# Designing a minibinder against a Deltaproteobacteria zinc-finger protein

The target is a transcription factor zinc-finger domain-containing protein from a Deltaproteobacteria bacterium.

Target sequence: MKCPKCRSDTLADFNIDDVVVNRCSSCDGIWFDAHELSQLLAEDARQVAQLRRGSLREELDGKKGVCPRDHGELLRVYSAVDKSVIVDACPDCRGIWLDGGEFAKLFAARAS

Starting binder: GESIEELEERLEKAFKEAKEKYRKKGKSMKELPKYVFMLFFDIELAENGLVSKEDVKFEIEKAEEILKNQ

Backbone model:
């Protein structure tokens, strides 16, 4: 599939148990369908090790993304409660795109 | 209090109603207030304790009022 941000044909399935997310091997961004982010944040660190790698490519910061499901424009949003991470969300399917490194930040923050 | 699942159902209902109103008016979904989409993200964060469920509930109630006034 084409990556929402960098547009390379490098967006591929990443399977953990019965959950499938899509990771871009070119920019390290991750697509989550609705509910999948919370499922992967609850996973063991070794299970999601590849998703925890990467960093934001400078040229992609702030770029408008394209939804891989319906090809519409993604909306850049912040948490209404805590503005620690910027995400891109599809207004039609509610999927979420995290740029490279952003999943790692959220995963680290959930540790108590 | 409401469960996270119940809060998500409230937000889904409000969002679906707003999408239908926008579709009937010929408006783009990008004209919906961005904070509505932020709340779906916040629900996922609340499931893992990254944000307070009570804070998310408060924001959803505000969103319901704004969407009703569309």
């Amino acid at each position: 599939m084409k990556c929402p941000k960098c547009r390379s044909d490098t967006l591929a399935d990443f399977n953990i148990d019965d959950v499938v997310v899509n990771r871009c091997s070119s920019c390290d961004g991750i697509w989550f369908d609705a509910h999948e982010l919370s499922q992967l944040l609850a996973e063991d660190a070794r299970q999601v090790a590849q998703l925890r790698r990467g960093s934001l490519r400078e040229e992609l910061d702030g770029k408008k993304g394209v939804c891989p499901r319906d090809h519409g424009e993604l909306l850049r949003v912040y948490s209404a409660v805590d503005k620690s991470v910027i995400v891109d969300a599809c207004p039609d399917c509610r999927g979420i795109w995290l740029d490279g490194g952003e999943f790692a930040k959220l995963f680290a923050a959930r540790a108590s | 209090g409401e469960s996270i699942e119940e809060l998500e159902e409230r937000l889904e209902k409000a969002f679906k109603e707003a999408k239908e109103k926008y579709r009937k008016k010929g408006k783009s979904m990008k004209e919906l207030p961005k904070y509505v989409f932020m709340l779906f993200f916040d629900i996922e964060l609340a499931e893992n304790g990254l944000v307070s469920k009570e804070d998310v509930k408060f924001e959803i109630e505000k969103a319901e009022e704004i969407l009703k006034n569309q």

Every structure and binding outcome here is a computed prediction, with no experimental measurement behind it.

## 1. What does F40Y+N48M+D55Y do to the starting binder?

Prediction: the combination is strongly deleterious. Originally, the binder's F40 and N48, on helix 2, meet target R94 and S38/L41, while D55, on helix 3, touches target V81. The variant cannot be placed reliably, so its contacts are unknown and no single change can be blamed. The starting binder remains the current lead.

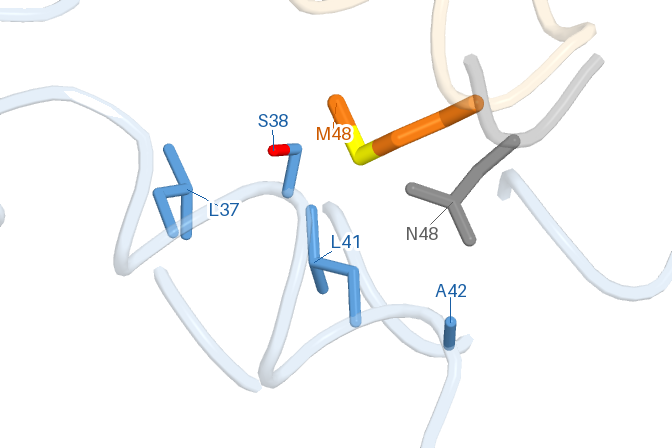
N48M near target L37, S38, L41 and A42, with the old side chain in gray, the new one in orange and target residues in blue. Only one of the repeated predictions is pictured each time, with dashes for its possible hydrogen bonds; the text goes by what most predictions agree on, which may be fewer bonds.

## 2. How does F37V fare?

Prediction: the effect is positive. On binder helix 2, the phenylalanine lies against target L75 and P91. Valine keeps P91 and meets V77 and A89, suggesting that a compact side chain settles better into this nonpolar patch. Although binder E44 loses some packing with target S38, this design becomes the current lead.

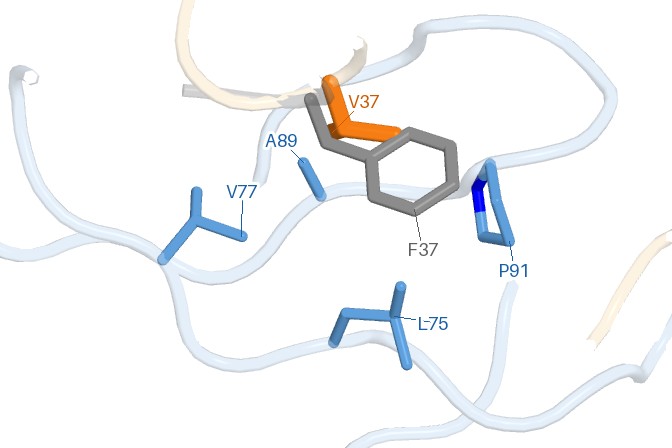
F37V beside target L75, V77, A89 and P91.

## 3. What happens with E44M?

Prediction: this change is deleterious. Binder E44, on helix 2, hydrogen-bonds to the target backbone at H35, L37 and S38. Methionine only rests against L37 and S38, and binder E8 also loses its polar links to target H35 and R94. Nonpolar contact seems a poor substitute for hydrogen bonds here, so E44 stays.

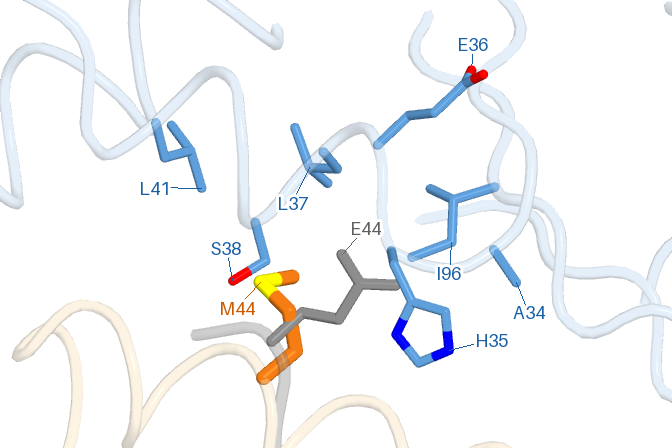
E44M among target residues including H35, L37 and S38.

## 4. What about L39M+F40N+L50E?

Prediction: the effect is strongly negative. In the lead's helix 2, L39 grazes target A80 and F40 leans on target R94, while L50, in the following loop, contacts target A109 and R110. Making the last two polar could remove useful packing, but the variant has no dependable binding arrangement in which to check. All three changes are dropped.

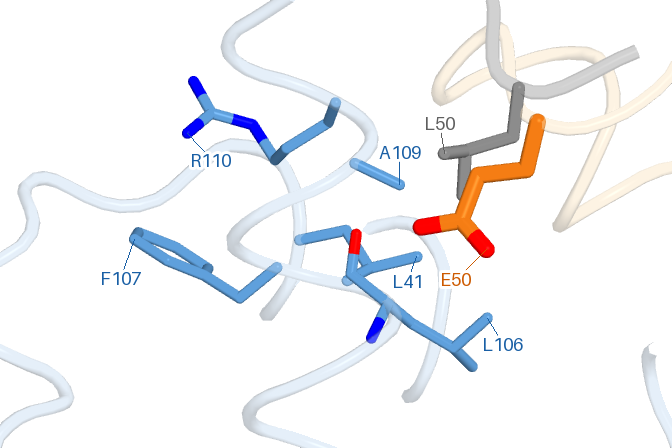
L50E overlaid on the earlier design's pose, near target L41, L106, A109 and R110.

## 5. Does D55A make a difference?

Prediction: it is neutral. This position on binder helix 3 touches target V81 as either aspartate or alanine, and binder E44 regains its packing with target S38. The negative charge appears dispensable, but removing it offers no clear advantage. The current lead keeps D55.

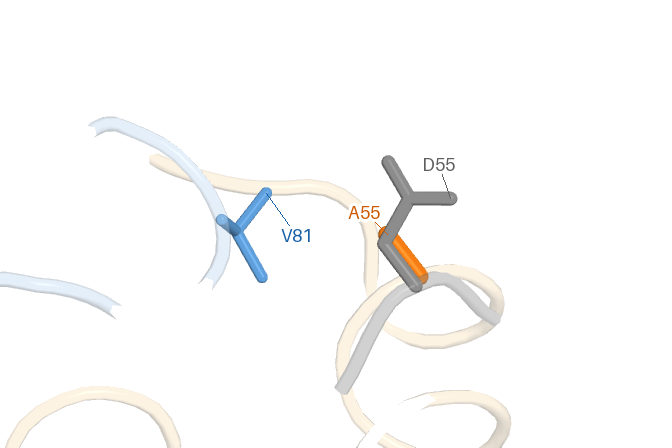
D55A next to target V81.

## 6. What comes of F15W?

Prediction: the change is beneficial. In the current lead, F15 on helix 1 has no consistent partner on the target. Tryptophan, whose ring NH can donate a hydrogen bond, links to the backbone of target P91, and binder K19 gains a salt bridge with target D92. These additions apparently outweigh the packing lost by binder D42 and D55 around target S79–V81. The new lead carries F15W+F37V.

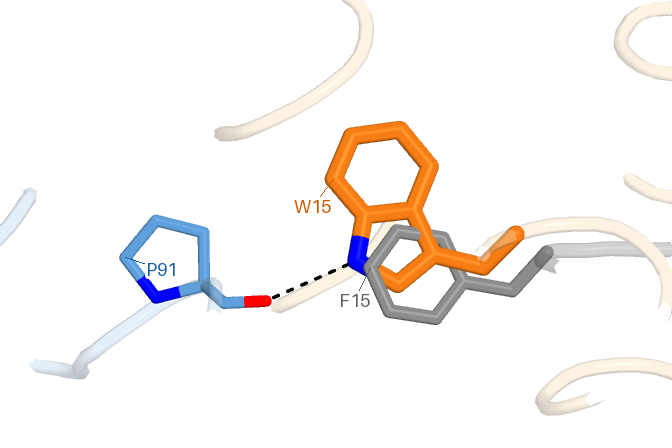
F15W alongside target P91.

## 7. How is D42E received?

Prediction: the effect is strongly negative. Binder D42, on helix 2, only brushes target A80. The longer glutamate reaches far enough to hydrogen-bond with target S79 and the A80 backbone. That looks attractive, and the contacts do not explain the setback. D42 is retained.

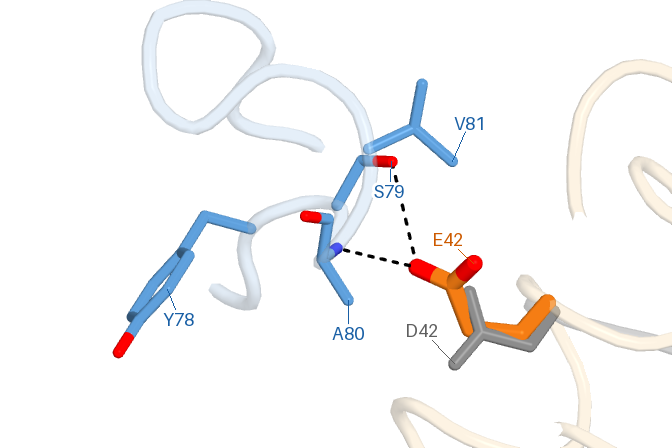
D42E facing target Y78, S79, A80 and V81.

## 8. What does P33W do?

Prediction: it is deleterious. Proline on binder helix 2 sits at the fringe of target L75 and P91. Tryptophan only skims L75, and binder W15 loses its hydrogen bond to the target's P91 backbone. Replacing the small, rigid proline may disturb this edge of the interface without adding useful contact. The lead is unchanged.

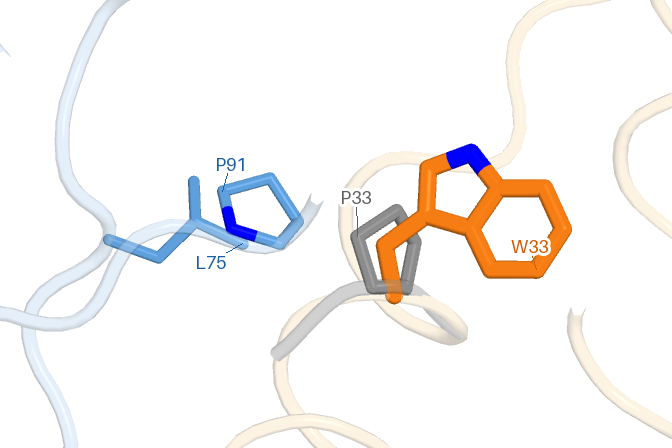
P33W near target L75 and P91.

## 9. How does V51H play out?

Prediction: a large negative effect. V51, in the loop after binder helix 2, nestles against target A80 and V81. Histidine keeps V81 and hydrogen-bonds to target S79, but binder F41, E47 and L50 lose contact with target S79, S38 and A109, respectively. The larger, polar ring may be accommodated at its neighbors' expense. Valine stays.

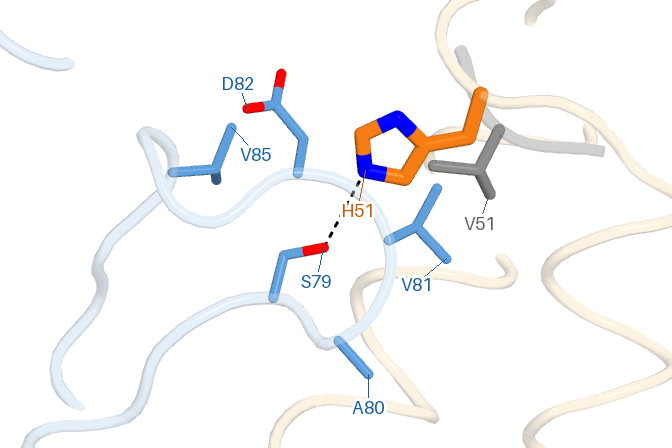
V51H with target S79, A80, V81, D82 and V85.

## 10. What follows from D42P?

Prediction: this change is strongly deleterious. Proline sits closer to target A80 than aspartate does, but the binder moves on the target. Its V37 leaves target A89, and its F41 leaves target S79 and V87. Proline lacks the backbone NH that a helix relies on, so distortion of helix 2 is a plausible contributor. The change is discarded.

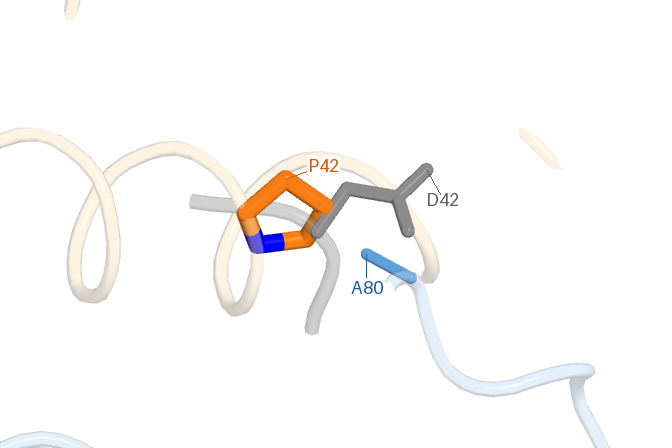
D42P beside target A80.

## 11. What is the effect of L50Y?

Prediction: the effect is sharply negative. Tyrosine in this binder loop keeps leucine's contacts with target A109 and R110 and adds V85 and L106. However, binder L45 loses target L106, and the links from binder W15 and K19 to target P91 and D92 disappear. The ring may gain local contact at a cost to the overall fit. The lead keeps L50.

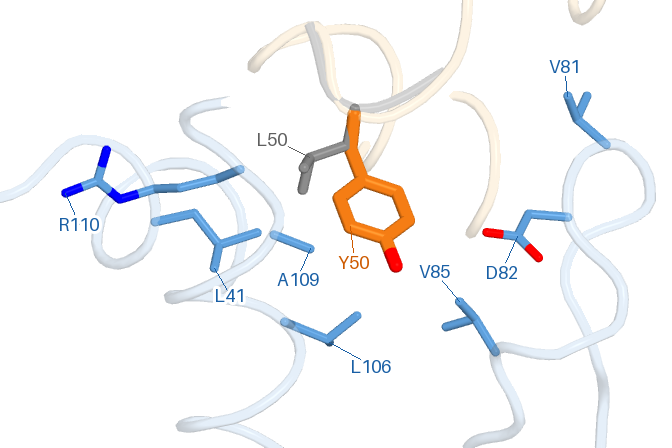
L50Y among target residues including V85, L106, A109 and R110.

## 12. What happens with D42Y?

Prediction: it is strongly deleterious. Tyrosine turns a glancing contact with target A80 into real packing, while binder L45 loses target L106. Glutamate, proline and tyrosine all engage A80 more than aspartate does, and all fare much worse, for no shared reason that the contacts make clear. D42 remains.

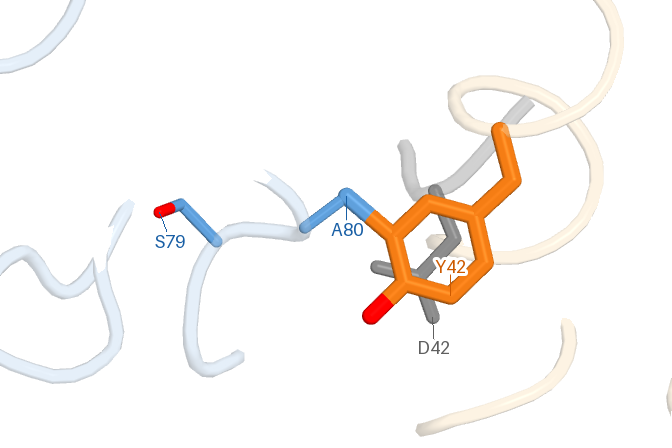
D42Y next to target S79 and A80.

## 13. How does M38Y+F41Q+E44D fare?

Prediction: the combination is strongly beneficial. All three changes lie on binder helix 2. M38 touches target V77, whereas Y38 lies against target Y78 and A80. F41 sits among target L37, S79, V87, I96 and L106, whereas Q41 hydrogen-bonds to the target backbone at Y78 and A80. D44 trades glutamate's backbone hydrogen bonds for a hydrogen bond to target H35 and a salt bridge with target R94.

Binder L45 also moves from target L106 to A80 and V81, and its backbone hydrogen-bonds to target S38. Well-matched polar groups seem to compensate for the lost hydrophobic contact, though the credit cannot be divided from this design alone. All three changes join the current lead.

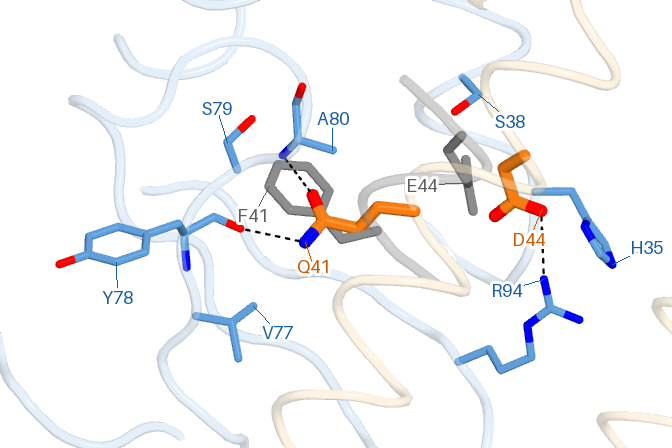
F41Q and E44D with target residues including H35, Y78, S79, A80 and R94.

## 14. What does D44I do?

Prediction: the effect is strongly negative. Isoleucine's nonpolar side chain can reproduce neither of binder D44's links, the hydrogen bond to target H35 and the salt bridge with target R94. No trustworthy complex emerges, consistent with this site needing a polar partner. D44 is kept.

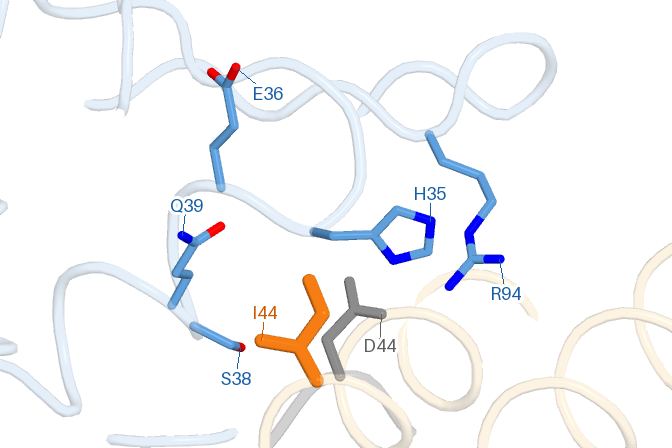
D44I overlaid on the earlier design's pose, near target H35, S38 and R94.

## 15. What about D44N?

Prediction: the change is strongly deleterious. Asparagine is about the size of aspartate and can hydrogen-bond, but it has no charge to pair with target R94. The binder's placement again becomes uncertain, suggesting that shape and polarity are not enough here. The lead is unchanged.

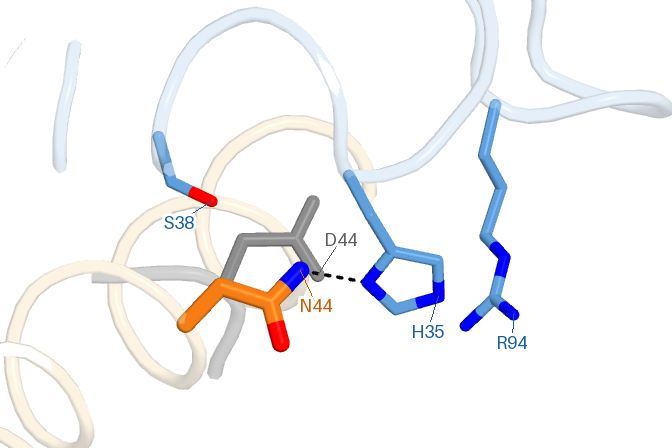
D44N near target H35, S38 and R94.

## 16. What comes of D44E?

Prediction: a large negative effect. Glutamate preserves the salt bridge with target R94 and hydrogen-bonds to the H35 backbone. Binder L45 loses its backbone bond to target S38, although new contacts appear elsewhere, including a salt bridge from binder K30 to target E73.

Because this reverses just one change from design 13, it shows that D44 matters alongside the binder's Y38 and Q41. In that setting, the site seems to need both the negative charge and aspartate's shorter reach. D44 stays.

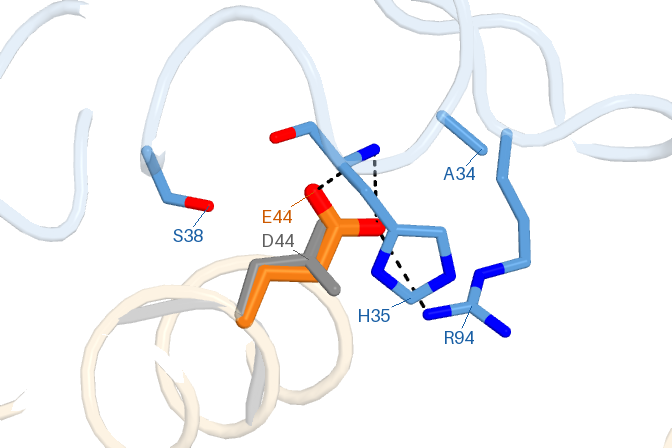
D44E with target A34, H35, S38 and R94.

## 17. How does E8W play out?

Prediction: it is strongly deleterious. E8, on binder helix 1, forms a salt bridge with target R94, while tryptophan finds no lasting partner. The binder repositions, bringing its W15 against target R94 and breaking the links from its W15, K19 and V37 to target P91 and D92. The salt bridge probably helps hold helix 1 in place, and the lead retains it.

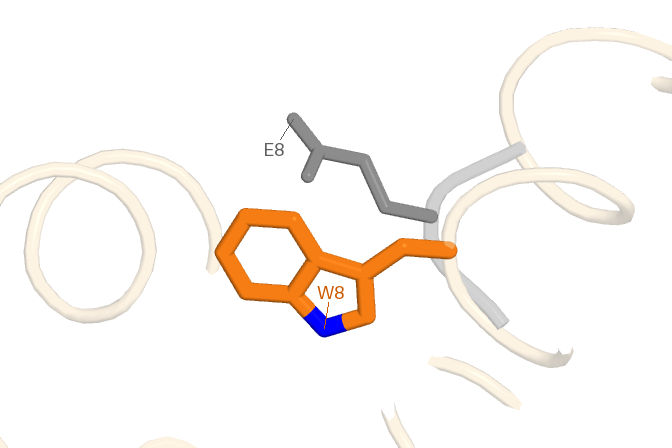
E8W, with the old binder laid onto the new pose and no target residue close enough to draw.

## 18. What is the effect of F40L+L45I+L50F?

Prediction: the effect is strongly negative. In the current lead, F40 rests on target R94, L45 on target A80 and V81, and L50 now on target L41 and A42. The replacements are all hydrophobic but differ in shape, which may matter. With no reliable model of the complex, the cause stays unresolved, and none is adopted.

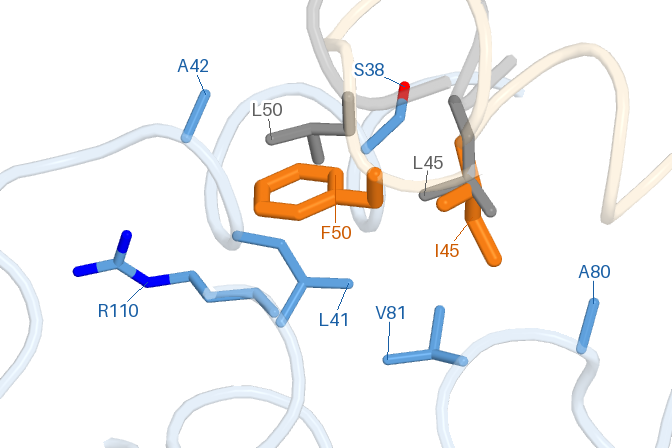
L50F and L45I near target residues including L41, A42, A80 and V81.

## 19. What happens with P33M?

Prediction: this change is strongly deleterious. Proline and methionine both make only marginal contact with target L75, so the contacts do not account for the result. Since tryptophan also fares worse here, proline may matter for the shape of binder helix 2. P33 is retained.

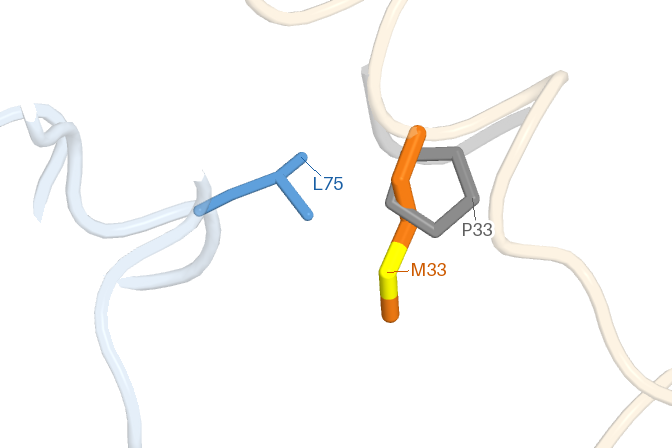
P33M beside target L75.

## What does this target want from a binder?

The best design overall is design 13, which carries F15W+F37V+M38Y+F41Q+E44D. It has a confidently modelled interface and is predicted to be far better than the starting binder.

Final binder: GESIEELEERLEKAWKEAKEKYRKKGKSMKELPKYVVYLFQDIDLAENGLVSKEDVKFEIEKAEEILKNQ

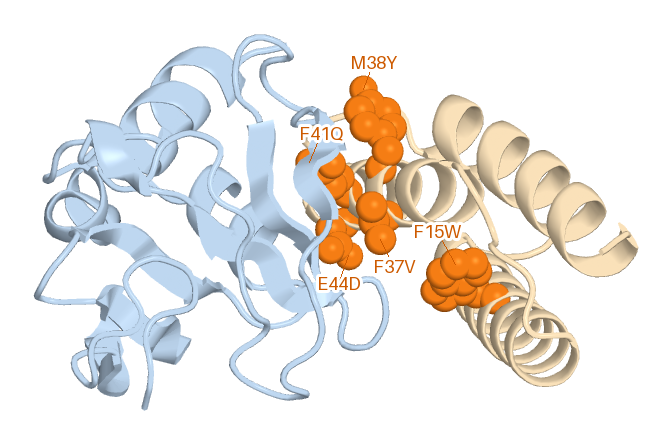
The final complex, with the target in pale blue, the binder in pale orange and the side chains that differ from the start as orange spheres.

The predictions favor acidic partners for target R94, supplied by binder E8, E12 and D44, with F40 lying against the same arginine. In the final setting, position 44, which also engages target H35, favors aspartate over nonpolar, uncharged or longer alternatives. On helix 1, tryptophan at 15 offers a hydrogen bond to the target's P91 backbone, and K19 pairs with target D92.

Along binder helix 2, the models favor a compact valine at 37 for the patch formed by target L75, V77, A89 and P91. Y38 and Q41 supply aromatic packing and hydrogen bonds to the target's Y78–A80 stretch, although neither is tested alone. The binder's L45 and L50 provide nonpolar contact with target A80/V81 and L41/A42, respectively.

The predictions argue against replacing binder E8, P33 or D42 with the residues tried, and against tyrosine at 50 or histidine at 51. Every design that alters F40 also fares poorly, though always with other changes present. Extra contact alone is a poor guide: on this target, the predictions favor side chains whose size and charge fit the site while the rest of the interface holds together.